The starting design is an antibody Fv directed at a DUF3127 domain-containing protein from Flavobacteriaceae. Residues are numbered sequentially along each chain, not by an antibody scheme. All structures and outcomes here come from computation, and no affinity has been measured.

Target sequence: MEIIGIIEQILDKSKPPFKKRVAIVSDSINKKNKWGVEFRKQLAETAKTLRPGDYIKVTCYNDFKIDNHNNYYNNVVAEKVERL

Starting design: VH: QVQLVQSGAEVKKPGSSVKVSCKASGGSSEKATIGWVRQAPGQGLEWVGSVFLMFETTNYARKFQGRVTITADKSSNIAYMELTSLRFEDTAVYYCARFGGPIIFTASGIKPSSDHVWGQGTTVTVSS VL: QSALTQPPSASGSPGQSVTISCTGTYNDVEYFYYVSWYQQHAGKVPKLMIFEVNQRQSGVPDRFSGSKSGNTASLTVSGLQAEDEADYYCSSRPNPGGPDVFGGGTKLTVL

Predicted starting complex, target first:
């Protein structure tokens, strides 16, 4: 799955010992399209120079989860990021 | 291999306009940023502005706000920079570039882009 | 307003190392991310040498290296050769979502 958009915000969501950053990415063609893209583990470190205002293409997968209360989560997880 | 070929030299009078073209050959990407940089004689590099082709979003240096329009024709793979109300100090070589070309981040590291390339430059002379 | 300040000139003898600085101003940490370095020989188009502070572009010799400390980026040219004589420009993006800027340039002379 590929997401193309502009980074609006980057949030540090690390829980030691695990590194995690979340980029809020939006589509300039359809402003309703926004994704919280998770950069996990080593990718969070190698992509640490990404900033709001960068255009990116993210190769990602959906990490679907159901919790003990039947809440459904669609976690978008990055595998590769291209800064355009 | 991508190349950027620019339109030919121009001689313009003060108060007129110039439109410089920049054609990508040997391939293109709708996901590229085309930047414009100028260099006056004996001077350094100066950022003019850019367009991100996929969204056609522009970013102009404050100095050029209101006088510059950067556009792209994705069907022909040509980017354009138009500068209006020309002054003598606009005399420069104008370059287009696939500026910052794709930089790839993976868990294993950062990969350089092979698509970073500059056009040959277009000399614009403003004289009376 | 942030600007990128470079020394106007630098020099070295063949085989020596030369370091060219690029210093940001006001809110330097926020404005001084993803630094690039360009080489321009007289009468030629600029060439990207270093991106992301310290990453070499493909085809650039490993004697070119980049670093950053605080609000100052540095380009180091080791084992200086005659062909390294050129103008060198740093660039960065001072404001998120804003335009790029160039430093004033440094003329490197090989003695």
């Amino acid at each position: 799955m590929e997401i193309i958009g502009i980074i609006e915000q980057i949030l540090d969501k690390s829980k030691p010992p695990f590194k995690k950053r979340v980029a809020i990415v939006s589509d300039s063609i359809n402003k309703k399209n926004k994704w919280g893209v998770e950069f996990r583990k080593q990718l969070a470190e190698t992509a640490k120079t990404l900033r709001p205002g960068d255009y990116i293409k993210v190769t990602c997968y959906n990490d679907f989860k159901i919790d003990n209360h039947n809440n459904y989560y669609n976690n978008v997880v990055a595998e590769k990021v291209e800064r355009l | 291999q991508v190349q950027l070929v620019q339109s030919g030299a121009e001689v313009k009078k003060p108060g007129s306009s110039v439109k410089v073209s920049c054609k990508a050959s040997g391939g293109s990407s709708e996901k590229a940023t085309i930047g414009w940089v100028r260099q006056a004689p004996g001077q350094g590099l100066e950022w003019v502005g850019s367009v991100f082709l996929m969204f056609e979003t522009t970013n102009y240096a404050r100095k050029f706000q209101g006088r510059v329009t950067i556009t792209a024709d994705k069907s022909s793979n040509i980017a354009y920079m138009e500068l209006t109300s020309l002054r003598f100090e606009d005399t420069a070589v104008y370059y287009c570039a696939r500026f910052g070309g794709p930089i790839i981040f993976t868990a294993s590291g950062i990969k350089p882009s092979s698509d970073h390339v500059w056009g040959q430059g277009t000399t614009v002379t403003v004289s009376s | 307003q942030s600007a990128l300040t470079q020394p106007p000139s630098a020099s070295g003898s063949p085989g020596q190392s030369v370091t060219i600085s690029c210093t940001g101003t006001y809110n330097d940490v926020e404005y001084f991310y993803y630094v690039s370095w360009y080489q321009q020989h007289a009468g030629k188009v600029p060439k990207l040498m270093i991106f992301e502070v310290n990453q070499r572009q493909s085809g650039v010799p490993d004697r070119f290296s980049g670093s950053k400390s605080g609000n100052t980026a540095s380009l180091t040219v080791s084992g200086l050769q005659a062909e390294d004589e050129a103008d060198y420009y740093c660039s960065s993006r001072p404001n998120p979502g804003g335009p790029d800027v160039f430093g004033g340039g440094t003329k490197l002379t090989v003695l």

The heavy-chain CDR-H3 runs along a target strand, with I103 and F105 pairing backbone to backbone with target R83 and V81. The F105 ring lies against target T46, A47 and L50. Heavy-chain K31, F52, M54 and F55 cover a patch around target I4, I29, Y55 and L84, and heavy-chain T57 hydrogen-bonds to Y55. Light-chain E52 and R93 form salt bridges with target R83 and D54, respectively.

Round 1 changes heavy-chain A to I at position 107 and I to L at position 110, which is predicted to weaken binding sharply. Both original CDR-H3 residues graze the target helix at T46, and A107 also brushes Q42 and L43. The variant cannot be placed reliably, and such light contacts do not explain the loss.

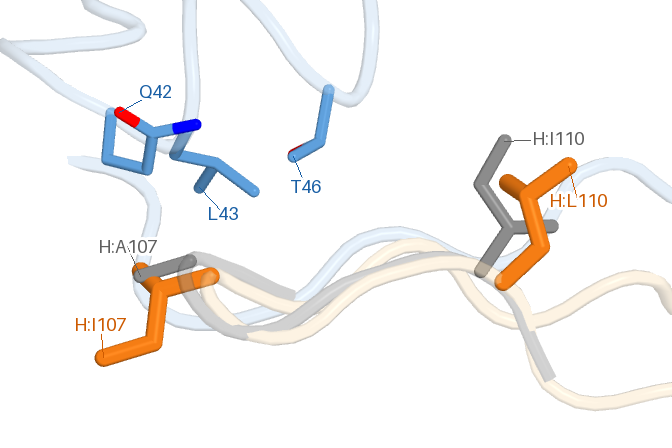
Heavy-chain A107I and I110L near target Q42, L43 and T46, with old side chains gray, new ones orange and target residues blue. Throughout, dashed lines are the polar contacts of just the one model drawn; a bond that most other predictions lack is treated as absent in the text.

In round 2, heavy-chain F to V at position 52 and T to R at position 57 are predicted to be tolerated. The small valine gives up the ring's contacts with target Y55 and L84, while arginine keeps the hydrogen bond to Y55 and also lies against it, perhaps compensating. With no net gain, the parent sequence stays.

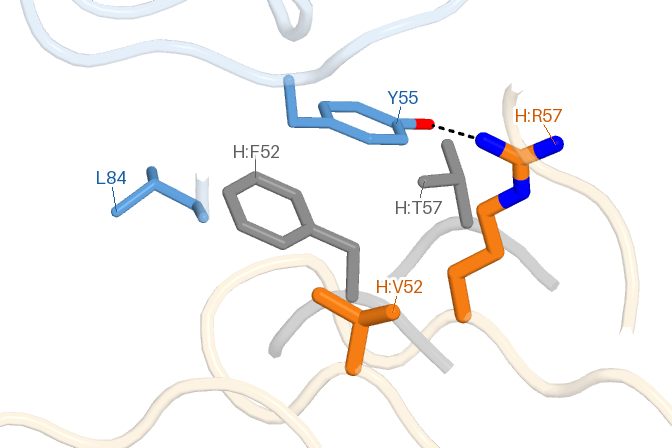
Heavy-chain F52V and T57R beside target Y55 and L84.

Round 3 tries heavy-chain M to E at position 54 and T to V at position 57. The predicted effect is strongly negative, and no dependable complex emerges. Glutamate brings a charge where methionine rested on nonpolar target I4, and valine cannot make threonine's hydrogen bond to target Y55. Either could contribute.

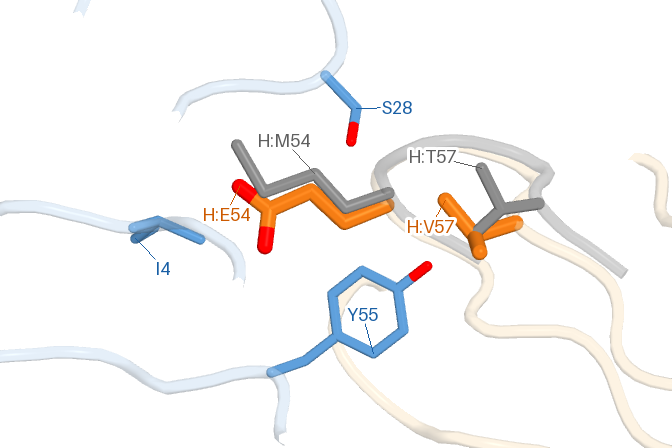
Heavy-chain M54E and T57V, laid onto the earlier pose, near target I4, S28 and Y55.

Round 4 combines heavy-chain K to Y at position 31 with light-chain P to S at position 96, and is predicted to strengthen binding. Tyrosine meets target I4 and L84 as lysine did, and a ring plausibly suits these aliphatic residues better than a charged chain. Proline only skimmed target P52, and serine finds no consistent partner. The two effects cannot be separated, and both changes enter the parent sequence.

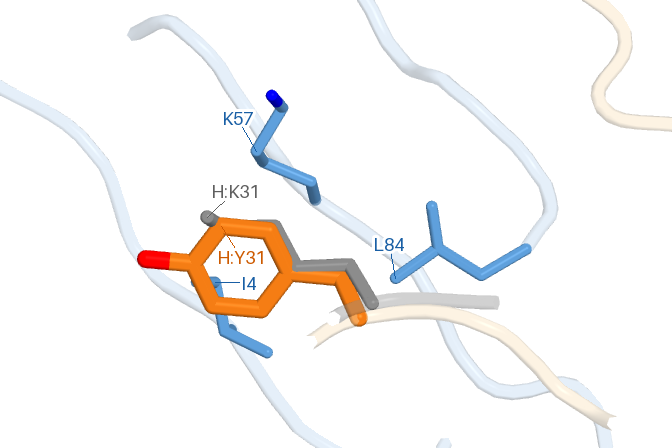
Heavy-chain K31Y with target I4, K57 and L84.

Heavy-chain I to L at position 104 and T to M at position 106, in round 5, are predicted to be very damaging. I104 lay against target K80 and E82, while T106 touched K80 and hydrogen-bonded through its backbone to target T46. The antibody now sits differently and these contacts vanish. Both original residues are beta-branched, which may help keep the loop extended along the strand.

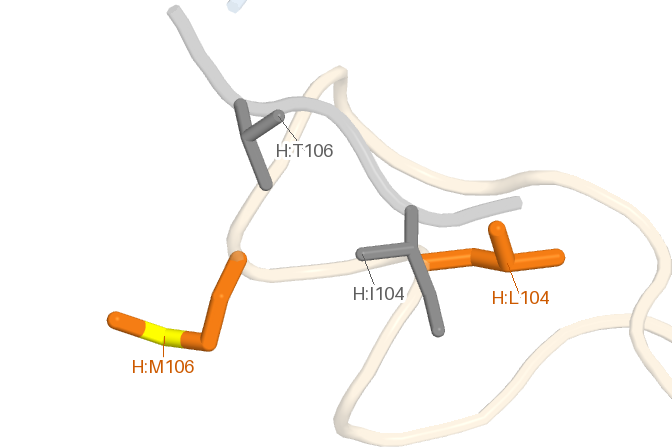
Heavy-chain I104L and T106M, with the old binder laid onto the new pose and no target residue close enough to draw.

For round 6, heavy-chain F to L at position 55 and G to R at position 109 are predicted to weaken binding greatly. Phenylalanine spanned target G5, S28, I29 and Y55, whereas leucine reaches only S28 and Y55, suggesting that this patch needs a broad ring. Arginine gains nothing in exchange for glycine's glancing contact with target T46.

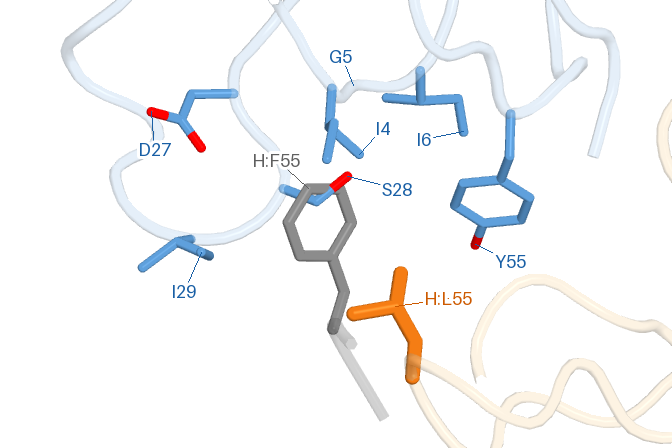
Heavy-chain F55L among target G5, S28, I29 and Y55.

Round 7 makes heavy-chain G to Q at position 101 and F to L at position 105, with a strongly negative predicted effect. Leucine retains the backbone pairing with target V81 and touches T49 and L50, but loses the helix residues T46 and A47. It may underfill the space between helix and strand. Q101 adds a backbone hydrogen bond to target R83, although losing glycine could strain the loop.

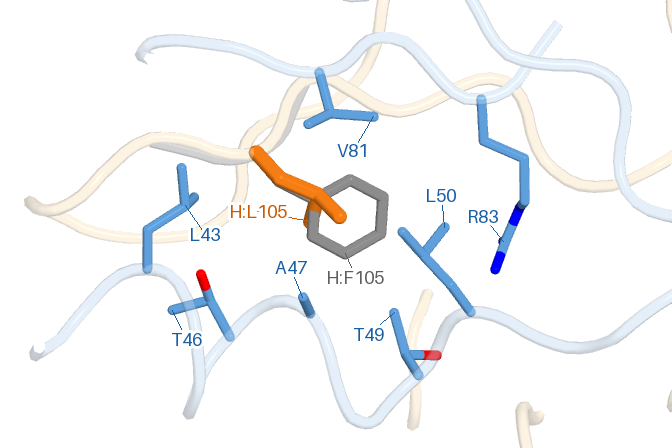
Heavy-chain F105L with target T46, A47, T49, L50 and V81.

In round 8, heavy-chain A to P at position 107 and light-chain R to S at position 93 are predicted to be highly damaging. Alanine had only faint contact with the target helix. Arginine, despite lying near the like-charged target R51, hydrogen-bonded to it through the backbone and formed a salt bridge with target D54. Serine cannot supply that bridge, a possible reason why the variant has no trustworthy placement.

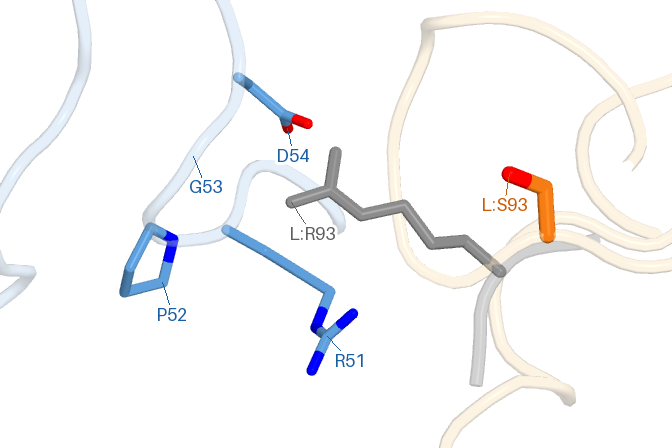
Light-chain R93S near target R51, P52, G53 and D54.

Round 9 pairs heavy-chain T to V at position 57 with A to Y at position 107, and is predicted to weaken binding. Tyrosine reaches well beyond alanine, contacting target Q42, L43 and E79 and hydrogen-bonding to the A78 backbone. Valine still touches target Y55 but forfeits the hydrogen bond. Added contacts at one site evidently do not guarantee a better prediction.

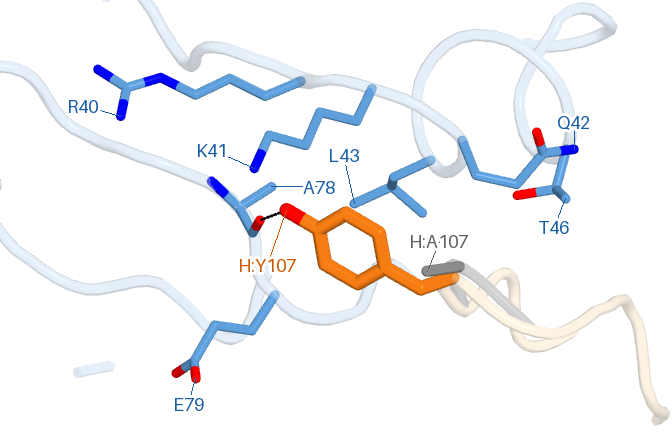
Heavy-chain A107Y beside target Q42, L43, A78 and E79.

The predicted effect is negative in round 10, which combines heavy-chain T to V at position 57 with light-chain Y to H at position 33. Histidine rests on target R51 as tyrosine did, though light-chain R93 loses its backbone hydrogen bond to that residue. Valine again removes the hydrogen bond to target Y55, a recurring suspect that has not been tested alone.

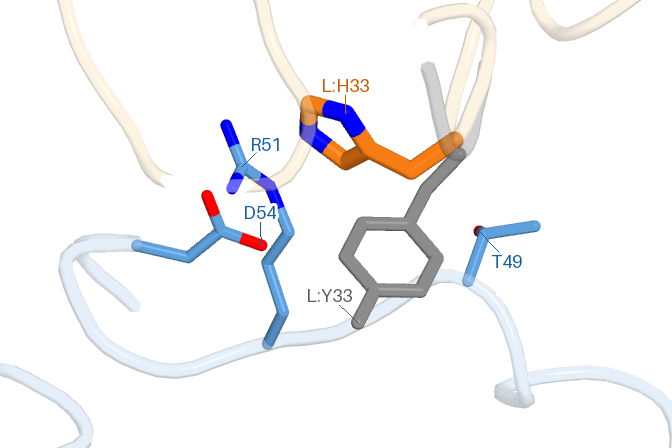
Light-chain Y33H with target T49, R51 and D54.

Round 11 introduces heavy-chain F to Y at position 52 and I to L at position 103, predicted to be damaging. Leucine preserves the backbone pairing with target R83. Tyrosine gains a hydrogen bond to the target L84 backbone but leaves Y55, and heavy-chain Y31 and M54 both lose target I4. The added hydroxyl may shift the neighbouring loops off their nonpolar patch.

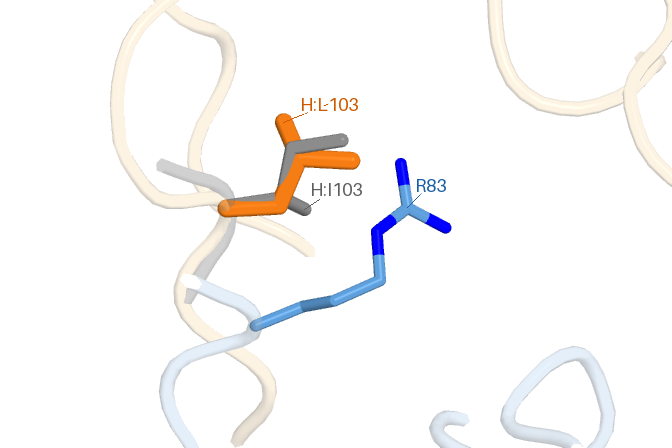
Heavy-chain I103L next to target R83.

Round 12 changes heavy-chain P to T at position 102 and I to T at position 104, along with light-chain F to T at position 32. Binding is predicted to weaken. T102 loses proline's contact with target E82, and T104 still meets target K80 and E82, with less nonpolar surface. Light-chain T32 gains a hydrogen bond to target R51, but light-chain R93 loses its salt bridge to D54, so several causes are possible.

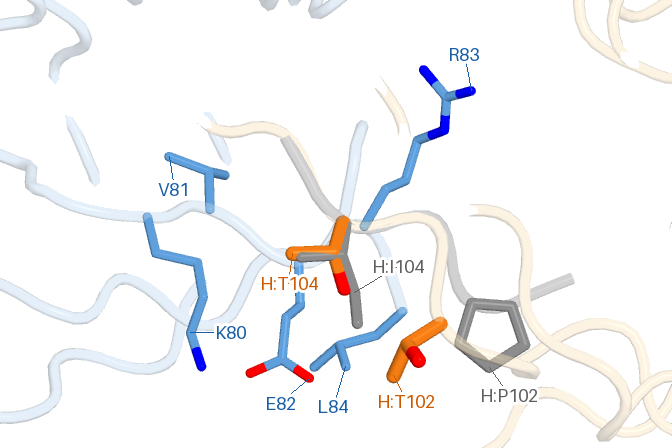
Heavy-chain P102T and I104T along target K80, E82, R83 and L84.

In round 13, the heavy-chain changes F to Y at position 52, T to V at position 57 and T to R at position 106 are predicted to be severely damaging. No credible complex results. The first two alter residues that held target Y55, and the third would put a long, positive side chain beside target K80, where repulsion is plausible.

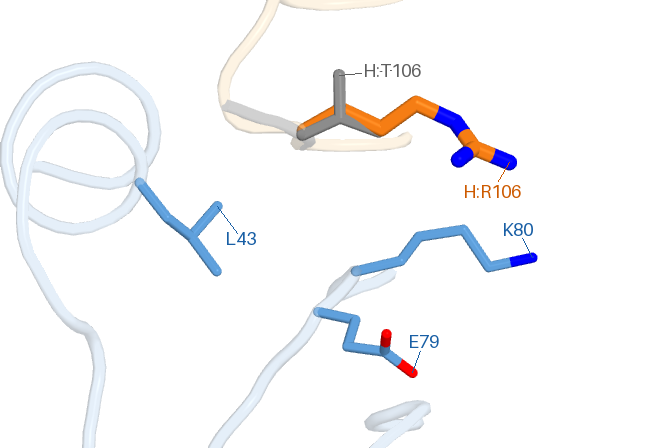
Heavy-chain T106R near target L43, E79 and K80.

Round 14 takes heavy-chain I to V at position 103 with light-chain Y to H at position 33, and the pair is predicted to be advantageous. Valine keeps the backbone pairing with target R83 and now rests against that residue, as does heavy-chain F105. Heavy-chain S113 gains a hydrogen bond to target E82, while histidine leaves target R51 and just reaches T49. The shorter beta-branched side chain may let the loop settle closer. Both changes join the parent sequence, and round 10 shows that H33 alone does not ensure a gain.

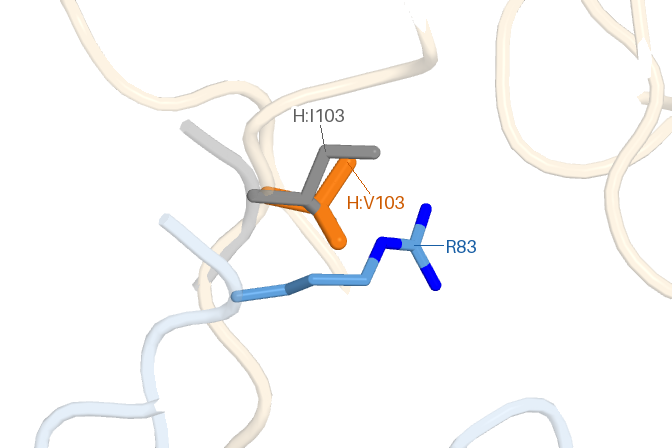
Heavy-chain I103V next to target R83.

Heavy-chain G to H at position 109 and I to L at position 110 follow in round 15, and are predicted to weaken binding substantially. Both positions lose their slight contact with target T46, and the antibody adopts another orientation. As in round 1, the contacts explain little, so these residues may matter mainly for loop shape.

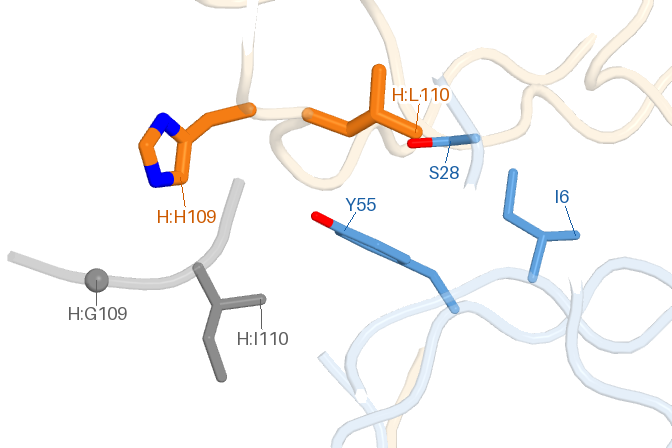
Heavy-chain G109H and I110L, with the old binder laid onto the new pose, near target I6, S28 and Y55.

Round 16 changes heavy-chain F to N at position 55 and S to N at position 113, plus light-chain R to K at position 93. The predicted effect is heavily negative. Small, polar N55 abandons target G5, D27, S28, I29 and Y55, and N113 drops the hydrogen bond to target E82. Lysine keeps arginine's charge but holds neither target D54 nor R51. With all three sites disengaged, none can be singled out.

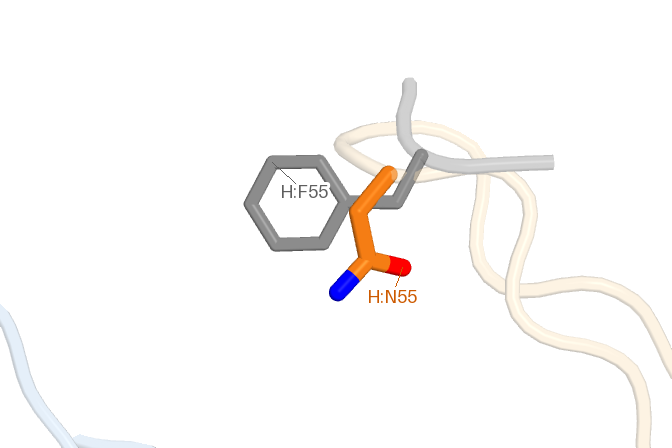
Heavy-chain F55N, with the old binder laid onto the new pose and no target residue near enough to draw.

Round 17 brings heavy-chain F to Y at position 105 and A to P at position 107, with light-chain P to V at position 94. Together they are predicted to strengthen binding. Tyrosine keeps target A47, L50 and the V81 backbone pairing, loses T46, and adds hydrogen bonds to T49 and R83, suggesting that its hydroxyl suits the polar rim of this site. P107 settles onto target L43, so proline here is not enough by itself to explain round 8. Light-chain V94 hydrogen-bonds to target R51 through its backbone, which has an amide hydrogen that proline lacks. All three are kept and share the credit.

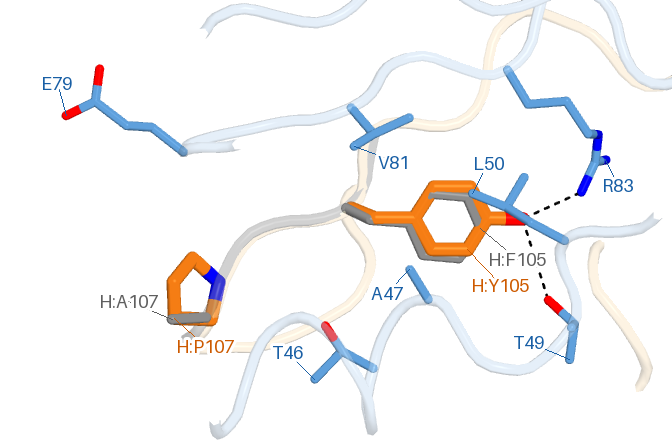
Heavy-chain F105Y and A107P with target T46, A47, T49, L50, V81 and R83.

The round 17 design is the best overall, with a confidently modelled interface and much stronger predicted binding than the start. It carries heavy-chain Y31, V103, Y105 and P107, and light-chain H33, V94 and S96. In this complex, S96 hydrogen-bonds to target D54, Y55 and L84, while light-chain R93 is no longer among the steady contacts.

Final design: VH: QVQLVQSGAEVKKPGSSVKVSCKASGGSSEYATIGWVRQAPGQGLEWVGSVFLMFETTNYARKFQGRVTITADKSSNIAYMELTSLRFEDTAVYYCARFGGPVIYTPSGIKPSSDHVWGQGTTVTVSS VL: QSALTQPPSASGSPGQSVTISCTGTYNDVEYFHYVSWYQQHAGKVPKLMIFEVNQRQSGVPDRFSGSKSGNTASLTVSGLQAEDEADYYCSSRVNSGGPDVFGGGTKLTVL

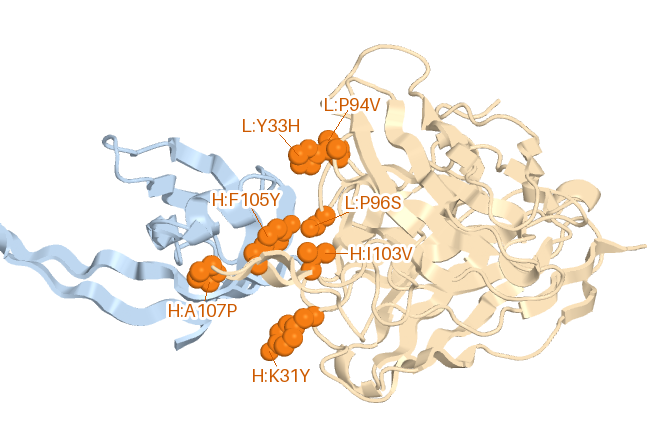
The whole final complex, with the target pale blue, the binder pale orange and side chains that differ from the start as orange spheres.

For this target, the predictions favor a heavy-chain CDR-H3 that pairs its backbone with target V81 and R83. That means beta-branched residues at 103, 104 and 106, and an aromatic ring at 105, with tyrosine able to reach target T49 and R83. On the patch around target I4, I29, Y55 and L84, they favor heavy-chain rings at 31 and 55, nonpolar M54, and a hydrogen-bonding side chain at 57, where threonine or arginine serves. From the light chain, they favor E52 opposite target R83 and hydrogen-bond partners along target T49 to Y55, with R93 best retained because both replacements occur in much poorer designs.

The predictions argue against shrinking the rings at heavy-chain 55 or 105, placing charge at 54 or 106, using valine at 57 or tyrosine at 52, and disturbing G109 or I110. Since every change is tested alongside others, these preferences remain inferences from combinations.